The target was the protein TonB.

Target sequence: MFIIHQMRYLSILFLFFSCVLFSASDQGSITVSGETIEVSVERIYSPAADYPRSALRRGTEGYVVIEFDVSPEGEVVDPYVVETDQPGYFERTVMRTIRRWAYEPYVYNGVPATVNDVTARFTFKLAEE

Starting minibinder sequence: VNRDGREFIFAIVQVGSPKDDESAALYVFLLYRDDDGRPRSRSERARSEEEIPAVMERLLDQV

Backbone model:
Amino acid sequence: MFIIHQMRYLSILFLFFSCVLFSASDQGSITVSGETIEVSVERIYSPAADYPRSALRRGTEGYVVIEFDVSPEGEVVDPYVVETDQPGYFERTVMRTIRRWAYEPYVYNGVPATVNDVTARFTFKLAEE
Amino acid sequence: VNRDGREFIFAIVQVGSPKDDESAALYVFLLYRDDDGRPRSRSERARSEEEIPAVMERLLDQV
């Protein structure tokens, strides 16, 4: 009986450890009875943005911070560029990409909810090696 | 990178929190032209910055 318990512990521990390594989530908020609560939403489909050709030709690097809501169905709603250090280079590729993203619906007390003010940062770098 | 007379460009796109540099998602892109001269890309997610060289090698081996 003791040896069987040891083997079960090892299997359970390995599975849990593996699950934690694959988490990709973003922060947002929900409103409950007039109170704002910070929550995490989990990405289930999040393709990467393409590096724009114009930025490649100029060797331009930069970032975009984008803000949006996540619908009860897990769709990105009303994406908006909050910040960029390179105006005109990366906004379009980020906007095109973010509209293709999907999240796991966030459930509060058994009801899917809208998650507000979700933010993500896209950083574009060129590698020489 | 120039390899066998072909030009390859690596680009990195990182997606994370605005305040957290420990973003969970690093995407390495290999940009190249195929035999017809068409621009192509391949990408692979790296687990960390330390994995980037290995990801670059894997991408190069596919083309």

All structures and all changes in binding described here were computed, and none was measured.

## Candidate 1

Three replacements were made in the binder's second strand: F to P at position 10, I to K at position 12 and Q to E at position 14. The original residues formed backbone hydrogen bonds with target A127, K125 and T123, respectively. For this variant, predicted binding deteriorated sharply, and no bound arrangement could be modelled reliably. The strand pairing may have been disturbed, although no single replacement could be blamed.

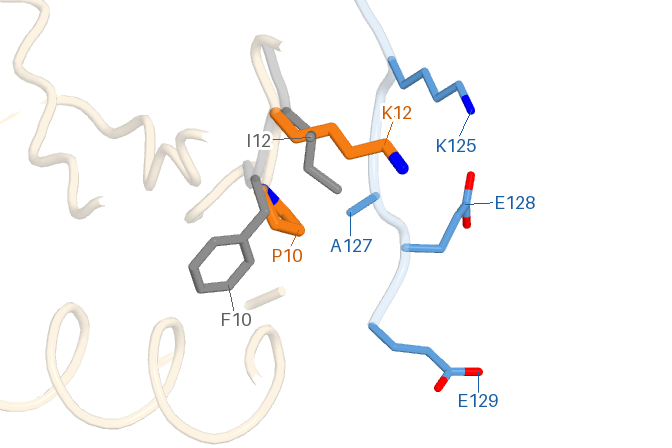
I to K at position 12 and F to P at position 10, overlaid on the earlier pose near target K125 and A127, with old side chains gray, new ones orange and target residues blue. These views use one predicted model apiece and draw its polar contacts as dashes; the discussion ignores those that don't recur across predictions.

## Candidate 2

Q to E at position 14, where the backbone paired with target T123, was next made alone. The binder was predicted to grip TonB about as well as before, and the starting design remained the running best. E14 kept the backbone bond, which suggested that the previous loss had involved the other replacements.

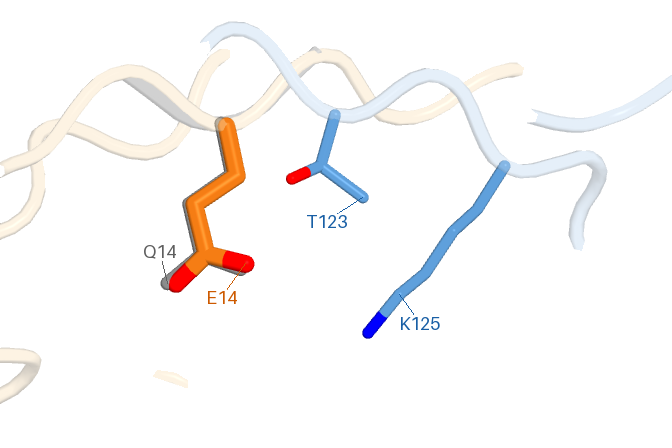
Q to E at position 14, beside target T123 and K125.

## Candidate 3

V to L at position 13 lengthened a side chain that rested against target F124. The modelled binder appeared to bind about as tightly, and the replacement was not retained. L13 reached target A48, A49 and F122 as well as F124, but this broader hydrophobic contact brought no evident benefit.

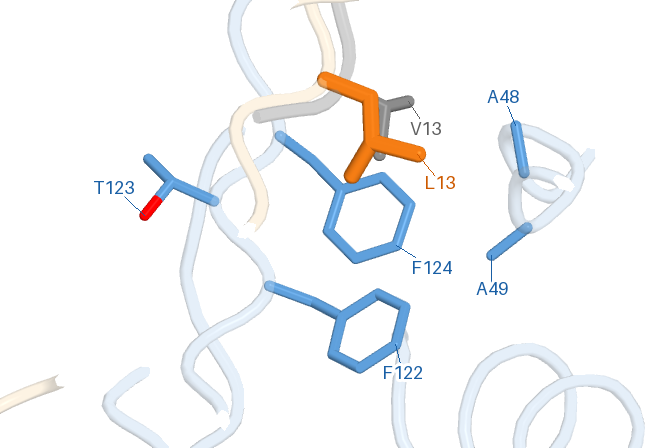
V to L at position 13, among target A48, A49, F122 and F124.

## Candidate 4

I to Y at position 12 altered the residue whose backbone bonded to target K125. The predicted effect was unfavorable for binding, and the binder's placement became uncertain. Isoleucine's branched side chain favors an extended backbone and may have supported the pairing in a way that the bulkier tyrosine did not.

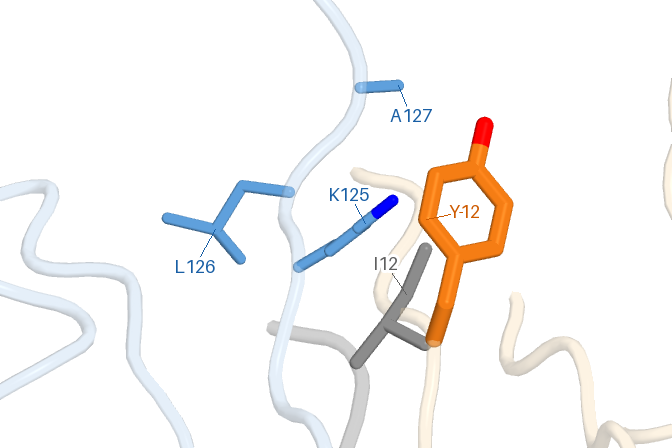
I to Y at position 12, near target K125, L126 and A127.

## Candidate 5

G to P at position 16 changed a residue paired through its backbone with target R121. Computed binding deteriorated greatly, and no dependable complex emerged. Proline lacks an amide hydrogen and restricts backbone geometry, either of which could have disrupted this end of the strand.

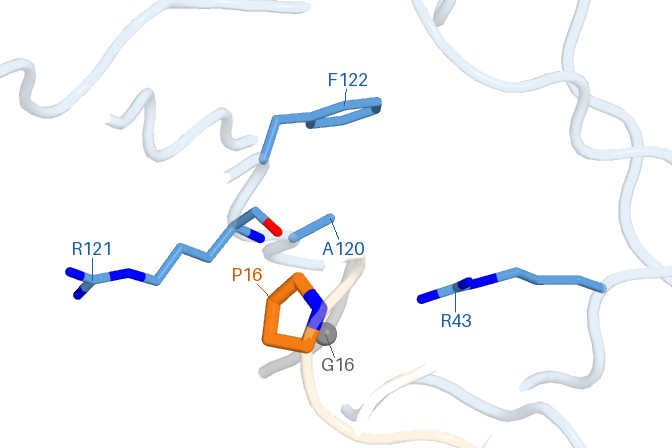
G to P at position 16, overlaid on the earlier pose near target A120, R121 and F122.

## Candidate 6

In the third strand, L to F at position 31 enlarged a side chain that touched target L56. This binder was predicted to grip TonB better and became the running best. F31 kept that contact and added target Y51, probably because its aromatic ring covered more of the hydrophobic patch.

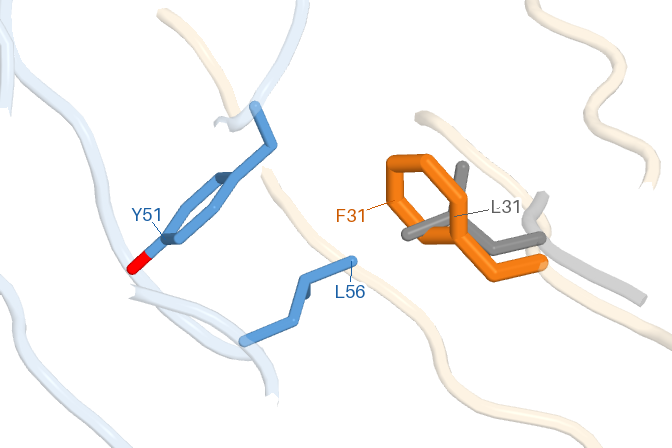
L to F at position 31, against target Y51 and L56.

## Candidate 7

This candidate combined A to I at position 11, Q to Y at position 14 and S to R at position 17. A11 lay against target Y51, Q14 now hydrogen-bonded to target K125 as well as T123, and the loop residue S17 grazed target R121. The modelled binder appeared to bind far less tightly and could not be placed reliably. Crowding at position 11 was one possible cause, but it was not isolated.

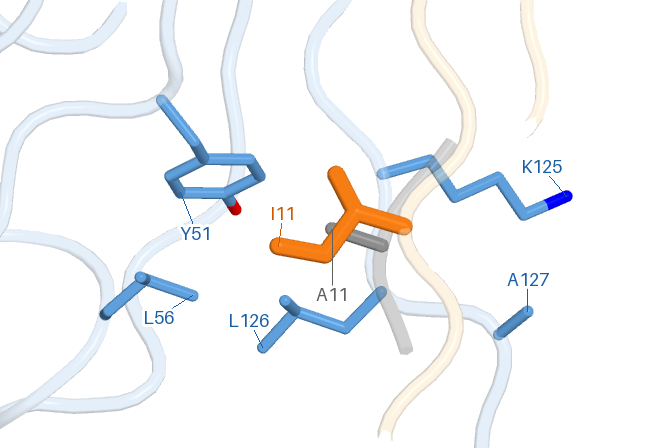
A to I at position 11, near target Y51, L56 and L126.

## Candidate 8

A to Y at position 11 changed only the small residue facing target Y51. The computed effect was strongly unfavorable for binding. No trustworthy complex was obtained, but the result implied that a space suited to a methyl group could not accommodate an aromatic ring.

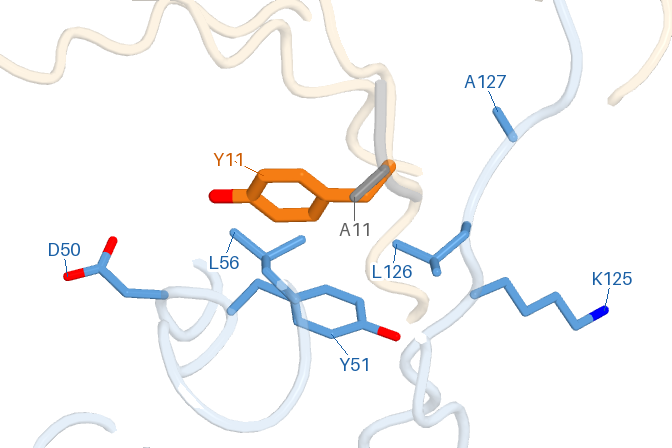
A to Y at position 11, near target Y51, L56 and L126.

## Candidate 9

Q to E at position 14 was combined with Y to E at position 27 and S to V at position 41. Q14 bonded to target T123 and K125, while Y27 bonded to the backbone of target S46 and touched A48. S41, in the fourth strand, had no persistent partner on TonB.

Predicted binding improved, and all three replacements entered the running best. E14 kept its backbone bond and formed a salt bridge with target K125, E27 retained only the A48 contact, and V41 still made no lasting contact. The charge pair or valine's preference for strands may have helped, although E14 alone had been neutral in the starting design.

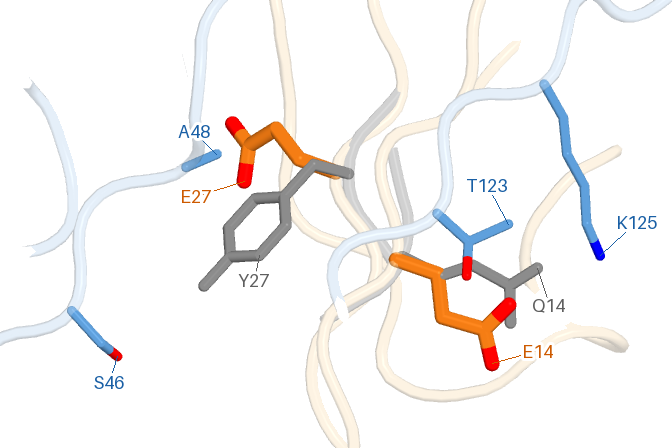
Q to E at position 14 and Y to E at position 27, with target S46, A48, T123 and K125.

## Candidate 10

The replacements were E to H at position 14, V to E at position 15 and A to V at position 24. E14 engaged target T123 and K125, V15 sat against target W101 and F122, and the binder's A24, in a loop, made no steady contact. This binder was expected to grip TonB less well.

H14 held T123 but lost the salt bridge, E15 kept its aromatic neighbors and paired with target R43, and V24 touched the target's own A24. The new charge pair may not have offset the lost one and the cost of placing a carboxylate against aromatic rings.

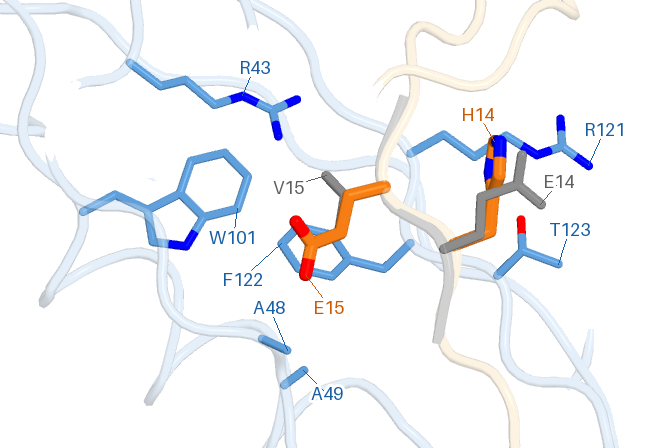
V to E at position 15 and E to H at position 14, with target R43, W101, F122 and T123.

## Candidate 11

G to V at position 16 accompanied E to I at position 27 and M to K at position 56. G16 paired with target R121, E27 touched target A48, and M56, in the binder's helix, brushed target A127 and E129. In the prediction, the binder appeared to bind much less tightly.

V16 and I27 preserved their predecessors' contacts and K56 skimmed target A127 and E128, but the salt bridge from E14 to target K125 disappeared. These modest differences did not explain so large a decline.

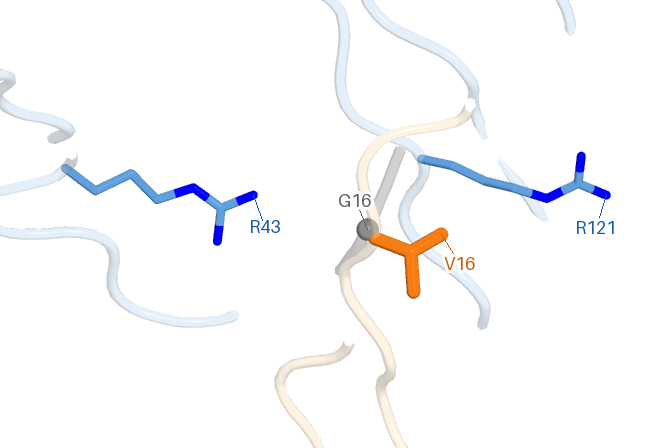
G to V at position 16, near target R43 and R121.

## Candidate 12

A to D at position 11, V to D at position 15 and F to E at position 31 were introduced together. On the target, A11 had touched Y51, V15 had touched W101 and F122, and F31 had touched Y51 and L56. The predicted effect on binding was highly unfavorable, with no credible bound structure. Burying several charges against hydrophobic surfaces was probably too costly.

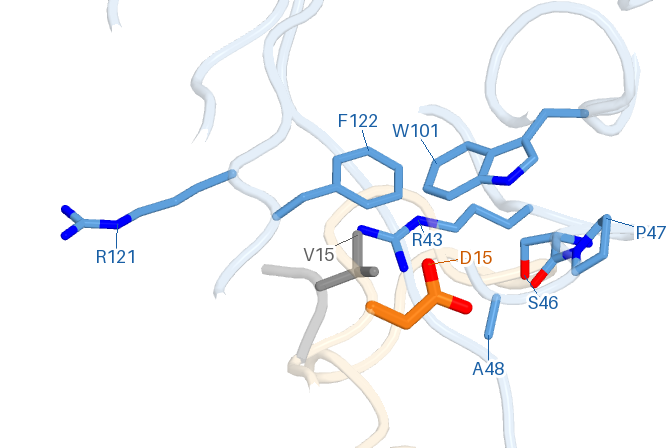
V to D at position 15, overlaid on the earlier pose near target R43, W101 and F122.

## Candidate 13

This candidate carried F to P at position 10, V to S at position 15 and M to K at position 56. F10 paired with target A127, V15 contacted target W101 and F122, and M56 lightly touched target A127 and E129. Computed binding deteriorated.

P10 kept a backbone bond, presumably through its carbonyl, and lay against target A127 and E128. S15 retained both aromatic contacts, and K56 grazed A127. Binder E14 again lost its salt bridge, which may have contributed, but the responsible replacement remained unclear.

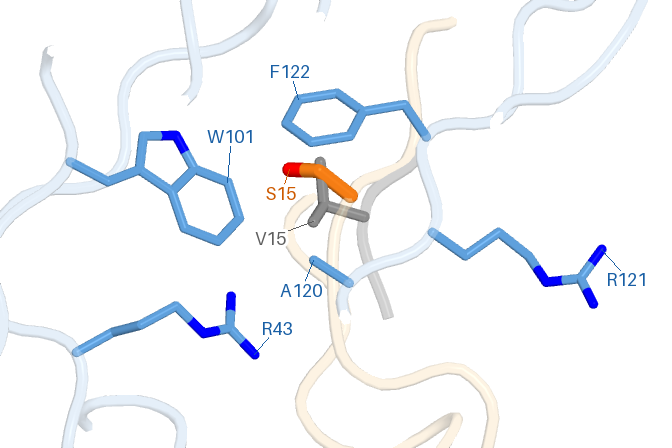
V to S at position 15, beside target W101 and F122.

## Candidate 14

A to L at position 11, V to K at position 15 and E to D at position 27 altered the residues facing target Y51, the W101 and F122 pair, and A48, respectively. The binder was predicted to grip TonB far worse, and its position was unresolved. Excess bulk at position 11 would fit the earlier variants there, while K15 might also have been repelled by target R43.

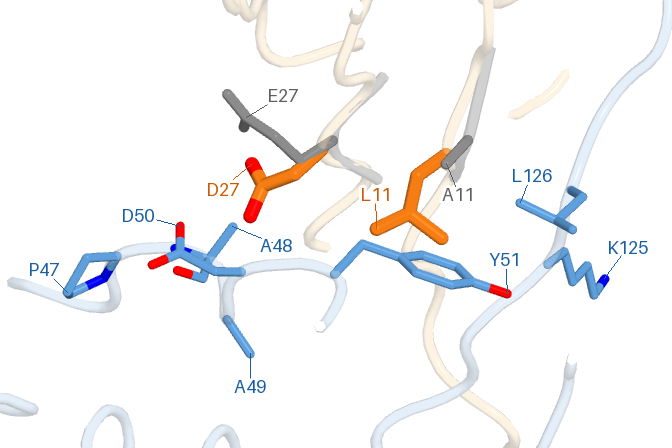
A to L at position 11 and E to D at position 27, overlaid on the earlier pose near target A48 and Y51.

## Candidate 15

E to D at position 27, made alone, shortened the acidic side chain resting on target A48. The modelled binder appeared to bind more tightly and became the running best. D27 still touched A48, so the contacts did not explain the gain. The result did point to positions 11 and 15 as the likelier sources of the preceding loss.

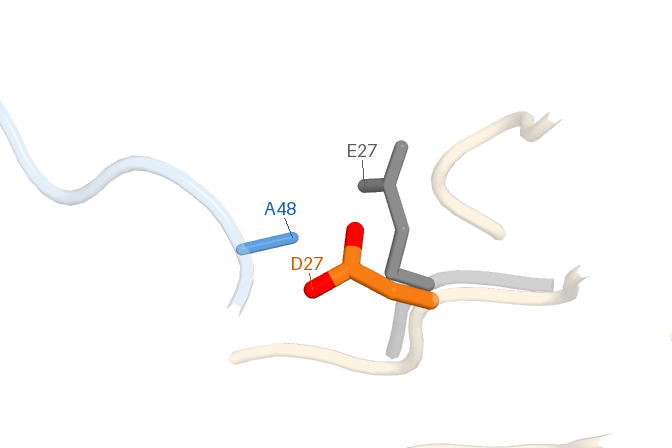
E to D at position 27, against target A48.

## Candidate 16

F to S at position 10 was combined with D to E at position 27 and R to P at position 45. F10 paired with target A127 and now leaned on E129, D27 touched target A48, and R45 hydrogen-bonded to the backbone of target S46. The computed effect was severely unfavorable for binding.

S10 kept only the backbone bond, E27 remained on A48, and P45 had no stable contact. Besides reversing the previous gain, this combination removed contacts and may have distorted the fourth strand with proline.

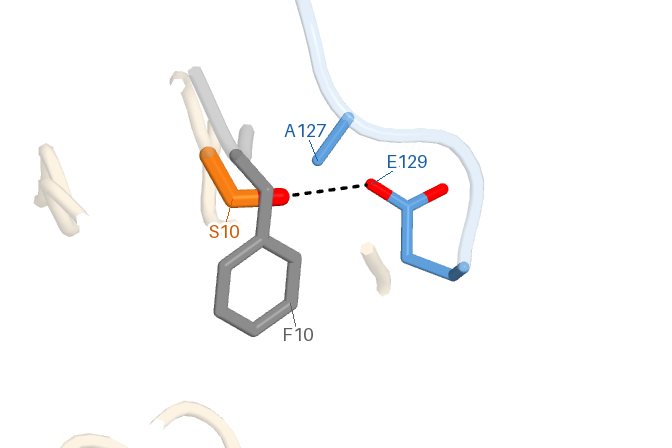
F to S at position 10, near target A127 and E129.

## Candidate 17

The replacements were E to Q at position 14, V to S at position 15 and S to N at position 23. E14 paired with target T123 and formed the salt bridge to K125, V15 met target W101 and F122, and the loop residue S23 had no regular contact. Predicted binding improved, and all three were kept.

Q14 retained the backbone bond without the salt bridge, S15 stayed against both rings, and N23 just reached target R43. Binder P18 also gained a backbone hydrogen bond to target R121, so the loop may have settled more favorably. No replacement could be credited individually, and S15 had also appeared in a lower-ranked candidate.

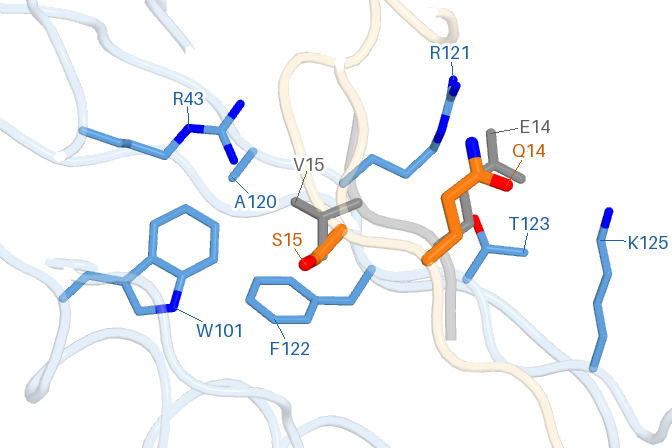
V to S at position 15 and E to Q at position 14, with target W101, F122, T123 and K125.

## The overall best design

Candidate 17 was the best design and was predicted to bind far better than the start, from which it differed by carrying S15, N23, D27, F31 and V41.

Final sequence: VNRDGREFIFAIVQSGSPKDDENAALDVFLFYRDDDGRPRVRSERARSEEEIPAVMERLLDQV

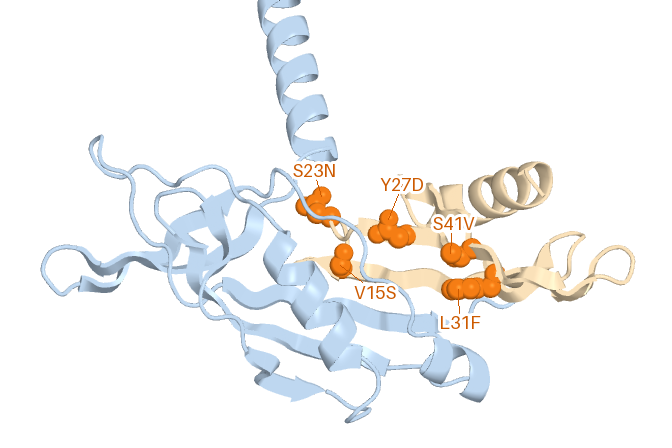
The final complex, with the target pale blue, the binder pale orange and the side chains that differ from the start as orange spheres.

The predictions favored a binder whose positions 10, 12, 14 and 16 paired, backbone to backbone, with target A127, K125, T123 and R121. Phenylalanine at 10, isoleucine at 12 and glycine at 16 persisted in every running best. Position 14 accepted glutamine or glutamate, and its salt bridge was dispensable. Beyond the strand, binder P18 lay against target T119 to R121, and binder D21 formed a salt bridge with R121.

Among the binder's other side chains, the predictions favored a small alanine at 11 against target Y51 and an aromatic ring at 31 across target Y51, R53 and L56. Valine or leucine suited position 13 against target F124, and a compact, uncharged valine or serine suited position 15 against target W101 and F122. Aspartate was preferred to glutamate at 27, beside target A48, while arginine at 45 held the backbone of target S46.

The predictions argued most directly against tyrosine at 11 or 12 and proline at 16. Evidence from combined replacements also suggested avoiding other bulky residues at 11, proline elsewhere in the strands, and charges at 11, 15 or 31.